# Minibinder design against a MerR family regulator

A phenylalanine juts from a long helix of the target, a MerR family transcriptional regulator from Priestia megaterium. It heads a hydrophobic stripe bordered by polar and charged side chains, along which a 68-residue minibinder lays two helices. All structures and binding changes described here are computed predictions, not measurements.

Target sequence: MSEVKLGQEPAYWTGEVAKKLEISDSTLRKWCIQLEASGYKFIKGENDSRAFTDHDLKALQLFKQLVKVQRKTKETACLEVVERYSIRTGAPPMQPAQMAVQAHEFKDKIDDMAQSLEEIKKQLNEQMEFNKKL

Starting binder: SDDDDDLDEIEFLFEKIDEALEQLKYLKKNPKKFSPKDQQKIVNKYSKKVKYLKSRVKKVIKRRRRRQ

Predicted starting complex, target first:
């Protein structure tokens, strides 16, 4: 059982993760921002909402323990979490800001290609409509 | 006949254009299912498909204008 595929892990949303960690949604968002600034990568969906995997949940549980139980600074805790959890098997490393830019560029390119297809479909329809008029 | 061949090709092109449009709609609504690397592969794949379909449509329209 060694079949690990990127992007196919179960996903949790911010509210579910905050409930599991027993922290507020705003606290979780602040922690995610700090982790992203230190190099950790979260998957972002539409409207910049974060989708969390089981791997991410374990990383956040470690962060909570380092800060709340071991009383380490958030800077130190971020570094330890990033060292233990930032590397995803088979995935190239990407900064969190690069992931957000990449997703936006992806949607824009999809829209451009869809527009091109609609234009050629219109040209075909116009050719067929012209022929029907005799 | 040449006219029957053109109509068959036009029907094929409509089918492939509609299929690609539906696939692009799905991909746009579900970006989180794909890594950044897979997103780039998807963009490359569909960019080539769009180029191909544009070329085929242009050729079919040009042939039909010549045949009346």
């Amino acid at each position: 059982m060694s079949e690990v595929k990127l992007g196919q892990e179960p996903a949790y949303w911010t509210g579910e993760v905050a409930k599991k960690l027993e922290i507020s949604d705003s606290t979780l968002r602040k922690w995610c921002i700090q982790l992203e600034a230190s190099g950790y990568k979260f998957i972002k969906g539409e409207n910049d909402s974060r989708a969390f995997t089981d791997h991410d949940l374990k990383a956040l549980q470690l962060f909570k323990q380092l800060v709340k139980v071991q009383r380490k600074t958030k800077e130190t805790a971020c570094l330890e979490v990033v060292e233990r959890y930032s590397i995803r098997t088979g995935a190239p490393p990407m900064q969190p800001a690069q992931m957000a830019v990449q997703a936006h560029e992806f949607k824009d390119k999809i829209d451009d290609m869809a527009q091109s297809l609609e234009e050629i479909k219109k040209q075909l329809n116009e050719q067929m409509e012209f022929n029907k008029k005799l | 006949s040449d006219d029957d061949d053109d109509l068959d090709e036009i029907e094929f092109l409509f089918e492939k254009i509609d299929e690609a449009l539906e696939q692009l709609k799905y991909l746009k609504k579900n970006p989180k299912k794909f890594s950044p690397k897979d997103q780039q592969k998807i963009v490359n794949k569909y960019s080539k498909k769009v180029k191909y379909l544009k070329s085929r449509v242009k050729k079919v329209i040009k042939r039909r204008r010549r045949r009346q």

Each variant edits the incumbent, the best binder so far, beginning with the starting design.

## The Phe106 end and the central stripe

Gln39→Leu/Val57→Met alters binder helix 2, where Gln39 rests on target Phe106 and Val57 on target Ile120 and Leu124. If tested, this variant should come out behind the incumbent. Leu39 keeps its contact and Met57 adds target Gln123, but the binder shifts, and its Lys28 and Pro31 lose packing. Extra bulk at position 57 may unseat helix 1, though neither edit is isolated.

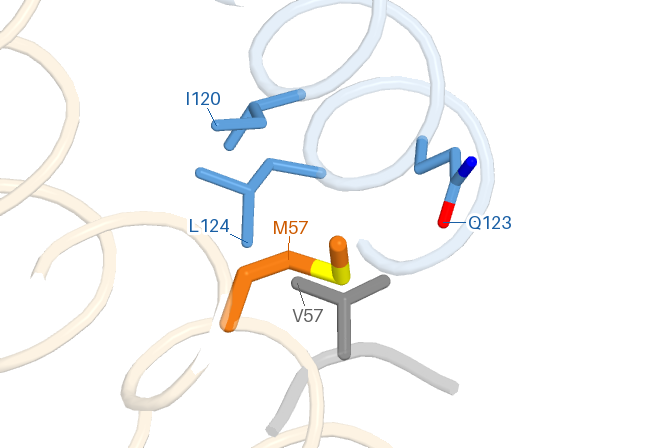
Val57→Met beside target Ile120, Gln123 and Leu124, with the old side chain gray, the new one orange and target residues blue. Each close-up shows one of several predicted models, with close polar atoms joined by dashes; the description keeps to bonds found in a majority of the models.

In Phe14→Trp/Leu24→Glu/Lys32→Leu/Gln39→Trp, the original Phe14 covers target Lys121, Leu124 and Asn125, and Leu24 covers target Ile110, Met113 and Ala114. Gln39 meets target Phe106, while Lys32 has no steady partner. Versus the incumbent, the variant is predicted to bind worse. Both tryptophans add contacts, but Glu24 loses target Met113 and sits near target Asp111, where like charges probably repel.

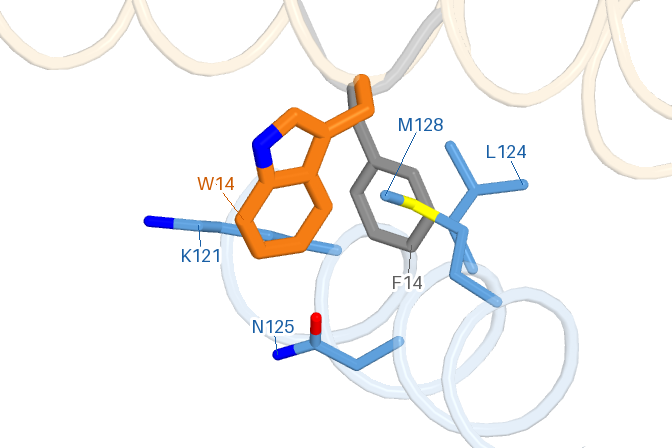
Phe14→Trp with target Lys121, Leu124, Asn125 and Met128, the old binder overlaid on the new pose.

Phe14→Glu/Leu24→Trp/Pro31→Met/Lys33→Ala replaces the same stripe-facing Phe14 and Leu24, along with Pro31, which touches target Phe106 and Lys107, and the unengaged Lys33. Engineered into the incumbent, these edits are expected to loosen binding greatly. No reliable pose emerges, so contacts cannot explain the loss. A charge facing the stripe or an oversized ring could each contribute.

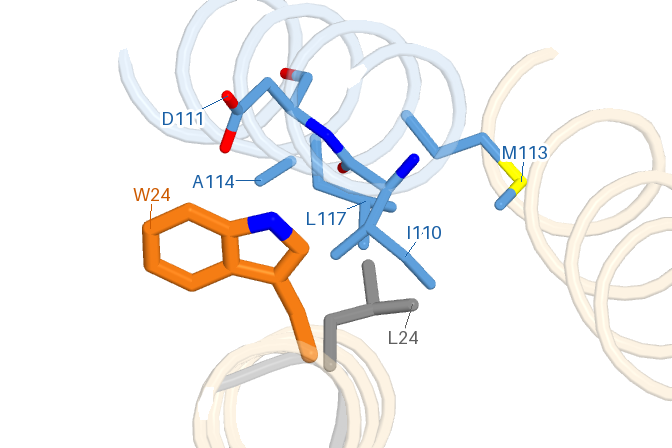
Leu24→Trp, overlaid on the earlier design's pose, with target Ile110, Met113 and Ala114.

Phe14→Leu/Lys25→Ala trims the ring lying on target Lys121, Leu124 and Asn125 and removes a lysine with no lasting contact. The modelled effect is to keep affinity about the same, and the incumbent stays. Leu14 still meets target Lys121 and Leu124, suggesting that an aliphatic side chain is enough here.

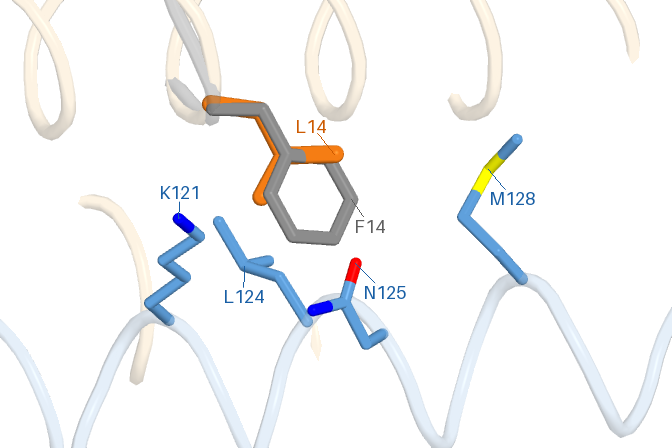
Phe14→Leu with target Lys121, Leu124, Asn125 and Met128.

Lys32→Asp/Val50→Tyr changes a free lysine and a valine seated on target Met113 and Leu117. The predicted effect on binding is unfavorable. In a shifted pose, Tyr50 trades target Met113 for Ser116, and Asp32 only grazes target Ile87. The ring may be too large for the valine's place on the stripe.

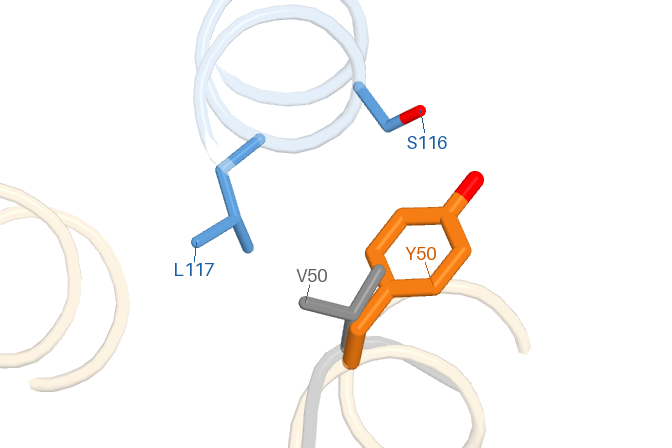
Val50→Tyr with target Ser116 and Leu117.

Phe14→His/Val57→Tyr edits residues that meet target Leu124 from opposite binder helices. Once these edits are made, the modelled interaction is undermined. His14 hydrogen-bonds to target Asn125 and Tyr57 to target Gln123, but binder Leu7 and Ile61 lose packing. The new bonds may not repay that loss, since polar groups already bond well with water.

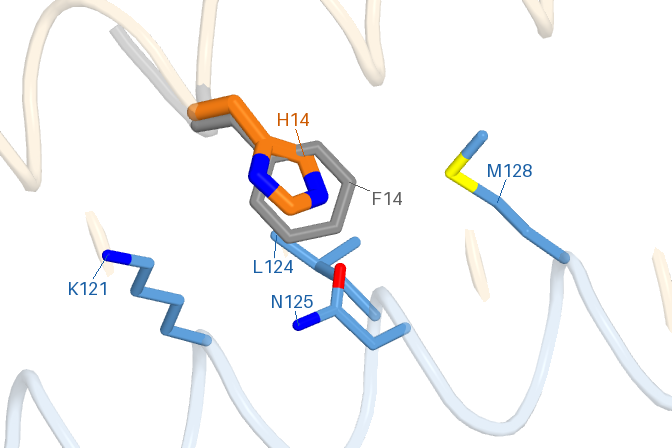
Phe14→His with target Lys121, Leu124, Asn125 and Met128.

## Along binder helix 2

Pro36→Ala/Gln39→Ser shrinks the start of helix 2, where Pro36 touches target Met94 and Gln102, and Gln39 touches target Phe106. If tested, it should come out about level with the incumbent, which is retained. Ala36 only brushes target Gln102, while Ser39 stays on target Phe106. Binder Leu27 settles onto target Phe106 and Ile110, perhaps compensating.

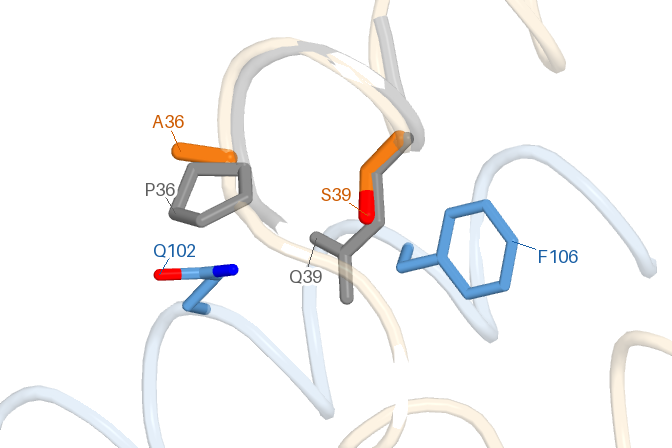
Pro36→Ala/Gln39→Ser with target Gln102 and Phe106.

Val43→Tyr/Ile61→Tyr enlarges a valine lying against target Phe106 and Lys109 and an isoleucine lying against target Gln123 and Gln127. Versus the incumbent, this pair is predicted to bind worse. Tyr43 leaves target Phe106 for Met113, and Tyr61 keeps only target Gln127. Compact branched side chains probably let the helices nest more closely than rings do.

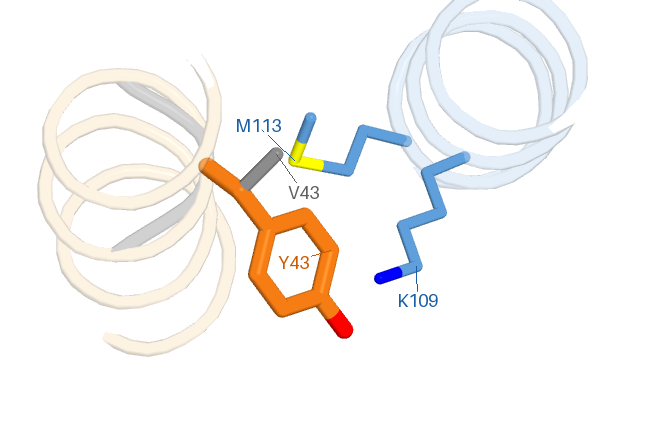
Val43→Tyr with target Lys109 and Met113.

Phe14→Leu/Arg64→Met again trims the ring over target Lys121, Leu124 and Asn125, and replaces an arginine resting on target Gln127. Built into the incumbent, the edits are expected to tighten binding, and both are carried forward. Leu14 holds target Lys121 and Leu124, Met64 spans target Gln127 and Asn131, and binder Ile61 gains target Leu124. The earlier neutral variant containing Leu14 points toward Met64, although it is never tried alone. Its flexible, uncharged chain may lie well along those amide side chains.

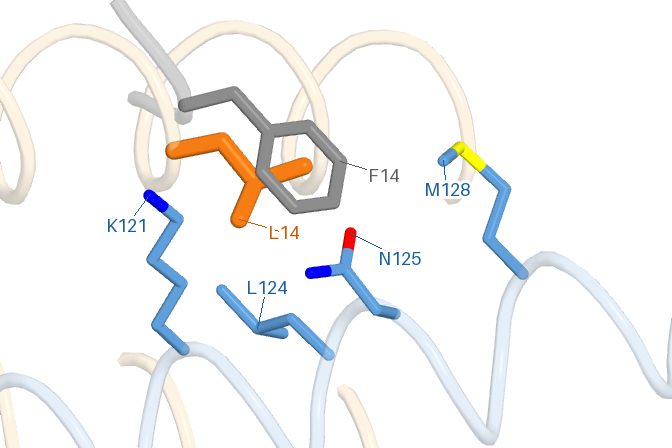
Phe14→Leu beside target Lys121, Leu124, Asn125 and Met128.

## Around target Leu117

Ile17→Met/Leu24→Met/Tyr46→Phe/Lys54→Glu reworks the middle of the new incumbent. Ile17 contacts target Leu117, Ile120 and Lys121, Leu24 and Tyr46 share target Met113, and Lys54 leans on target Ile120. The computed effect is lower affinity. Met17 loses target Ile120 as the pose moves, while the other edited residues keep their partners. That gap, or the cost of ordering flexible methionines, may be responsible.

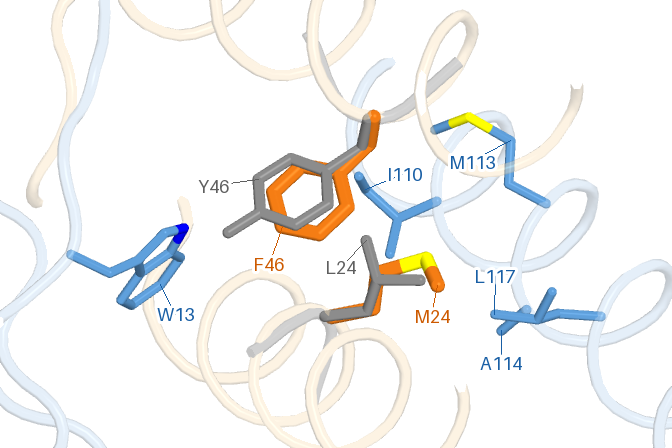
Leu24→Met/Tyr46→Phe with target Ile110, Met113, Ala114 and Leu117.

Leu21→Lys/Val50→Tyr replaces a leucine touching target Ala114, Leu117 and Glu118, and the valine on target Met113 and Leu117. Its effect on binding is predicted to be unfavorable. Lys21 forms a salt bridge with target Glu118 but loses target Ala114 and approaches the like charge of target Lys121. Tyr50 again misses target Met113. The bridge apparently cannot offset repulsion and poorer packing.

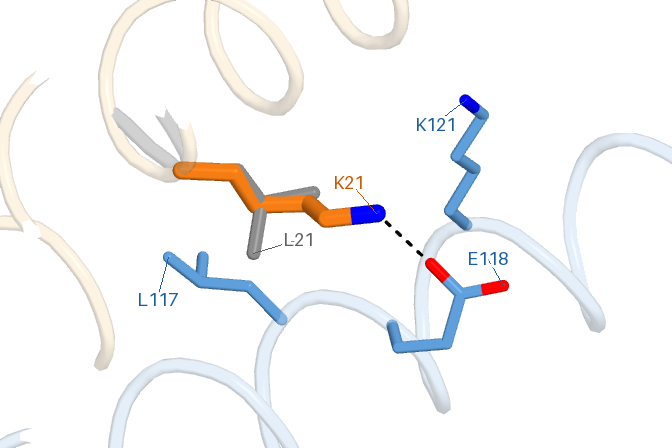
Leu21→Lys with target Leu117, Glu118 and Lys121.

Gln39→Leu/Leu53→Val changes the glutamine on target Phe106 and a leucine that skims target Leu117 and Ile120. With these edits made, the modelled interaction weakens. Val53 meets target Ile120 and Leu39 stays on target Phe106, but binder Pro31 and Ile42 come off that ring. Both Leu39 variants separate Pro31 from it, so leucine here may disturb its neighbors' packing.

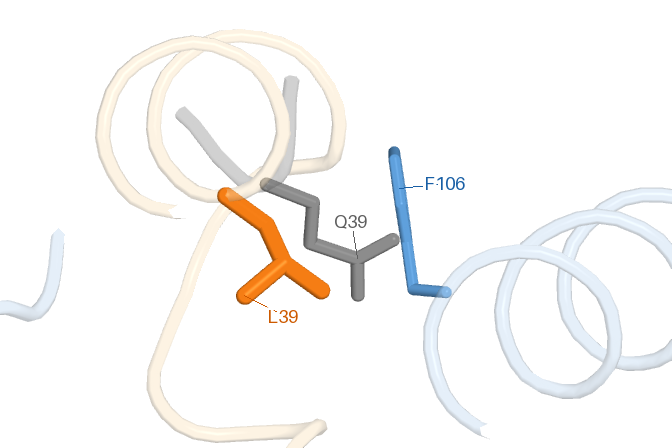
Gln39→Leu with target Phe106.

Leu21→Ala/Leu27→Lys/Val50→Ile/Ile61→Glu spans the stripe: Leu21 and Val50 share target Leu117, Leu27 touches target Ile110, and Ile61 covers target Gln123, Leu124 and Gln127. If tested, it should fall behind the incumbent. Ile50 adds target Ser116, but Ala21 and Lys27 make only glancing contact, and Glu61 hydrogen-bonds to target Gln123 while leaving target Leu124. Lost hydrophobic coverage is the likely cost.

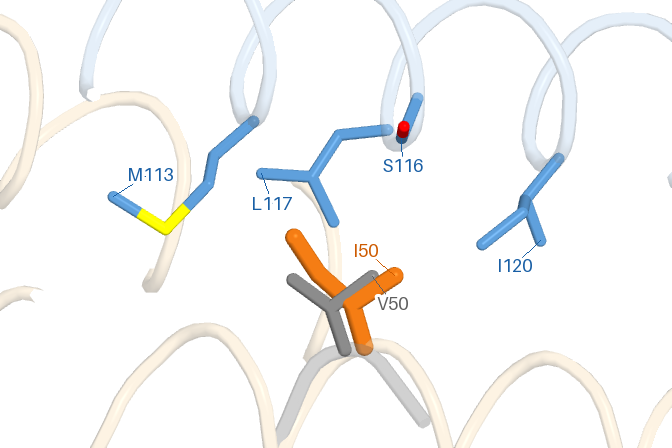
Val50→Ile with target Met113, Ser116, Leu117 and Ile120.

## The ends and rim of the site

Leu7→Phe/Ile10→Ala/Pro31→Ala/Gln39→Arg edits both ends of the interface. Leu7 grazes target Met128 and Asn131, Ile10 lies on target Leu124, Gln127 and Met128, and Pro31 and Gln39 flank target Phe106. Versus the incumbent, the variant is predicted to bind better, and all its edits are carried forward. Phe7 now covers target Met128, Asn131 and Lys132, Arg39 reaches target Ala103 as well as Phe106, and Ala31 keeps the proline's partners. The smaller Ala10 may make room for Phe7 and for binder Leu14, which gains target Asn125 and Met128, but no single edit can be credited.

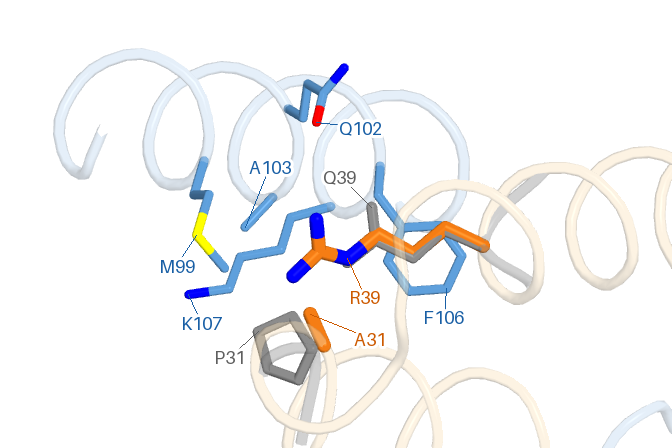
Pro31→Ala/Gln39→Arg with target Gln102, Ala103, Phe106 and Lys107.

In Leu13→Ile/Tyr26→Thr/Lys33→Thr/Ile42→Leu, the original Leu13 brushes target Leu124, Ile42 rests on target Phe106, and Tyr26 and Lys33 lack steady partners. Engineered into the incumbent, these edits are expected roughly to preserve binding, and they are not adopted. Ile13 sits more firmly on target Leu124, Leu42 keeps target Phe106, and the threonines stay free. Conservative swaps seem tolerated at this rim.

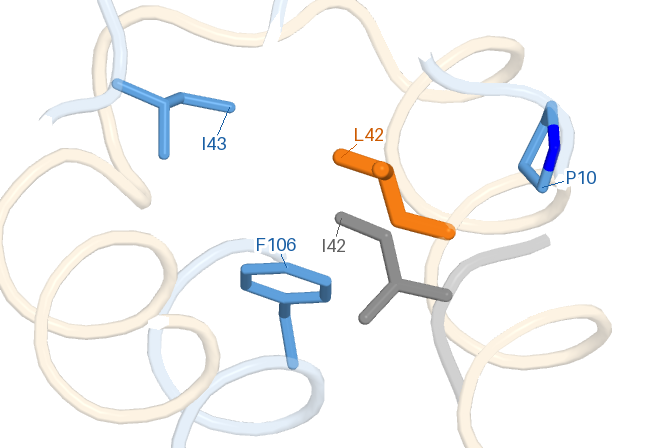
Ile42→Leu with target Pro10, Ile43 and Phe106.

Leu27→Tyr/Lys45→Met replaces a leucine on target Phe106 and Ile110 and a lysine without a stable target contact. Computed affinity is about unchanged, so the incumbent stands. Tyr27 keeps only target Phe106 in a shifted pose, and Met45 remains unengaged. Contact between the aromatic rings may make up for losing target Ile110.

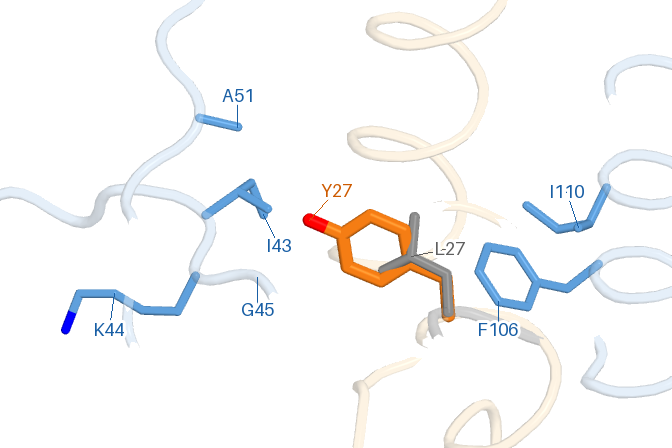
Leu27→Tyr with target residues including Phe106 and Ile110.

## The whole interface

The best design carries Leu7→Phe/Ile10→Ala/Phe14→Leu/Pro31→Ala/Gln39→Arg/Arg64→Met. It is predicted to bind far better than the start, and its interface is modelled with confidence.

Final binder: SDDDDDFDEAEFLLEKIDEALEQLKYLKKNAKKFSPKDRQKIVNKYSKKVKYLKSRVKKVIKRMRRRQ

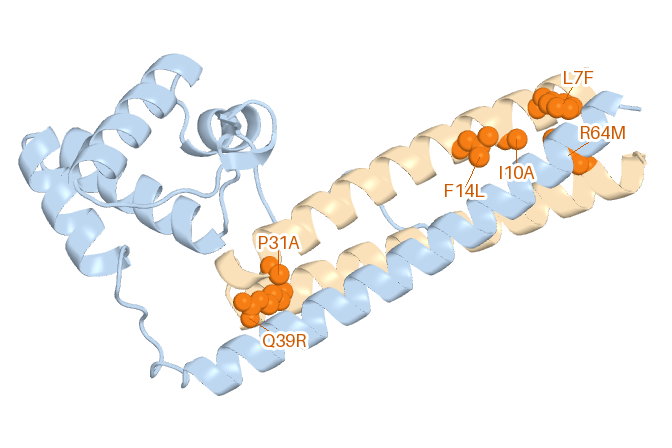
The final complex, with the target pale blue, the binder pale orange and side chains that differ from the start as orange spheres.

The predictions favor a continuous aliphatic surface over the target stripe from Ile110 to Leu124. Binder Leu14, Ile17, Leu21 and Leu24 supply it from helix 1, and Val50, Val57 and Ile61 from helix 2. Salt bridges sit at the border, joining binder Asp18 to target Lys121 and binder Lys28 to target Asp111, though no variant edits them.

The modelled gains come from groups of edits lying mostly toward the ends. Near target Met128, the favored binder combines aromatic Phe7, small Ala10 and uncharged Met64. Around target Phe106, it has small Ala31, long polar Arg39 and hydrophobic side chains at positions 27, 42 and 43.

Because edits always come in groups, the warnings are inferences. The predictions disfavor charges at binder positions 14, 21, 24 and 61, added bulk at 43, 50, 57 and 61, alanine at 21, and leucine or tryptophan at 39. They also argue against giving up packing along the stripe for a new hydrogen bond or salt bridge.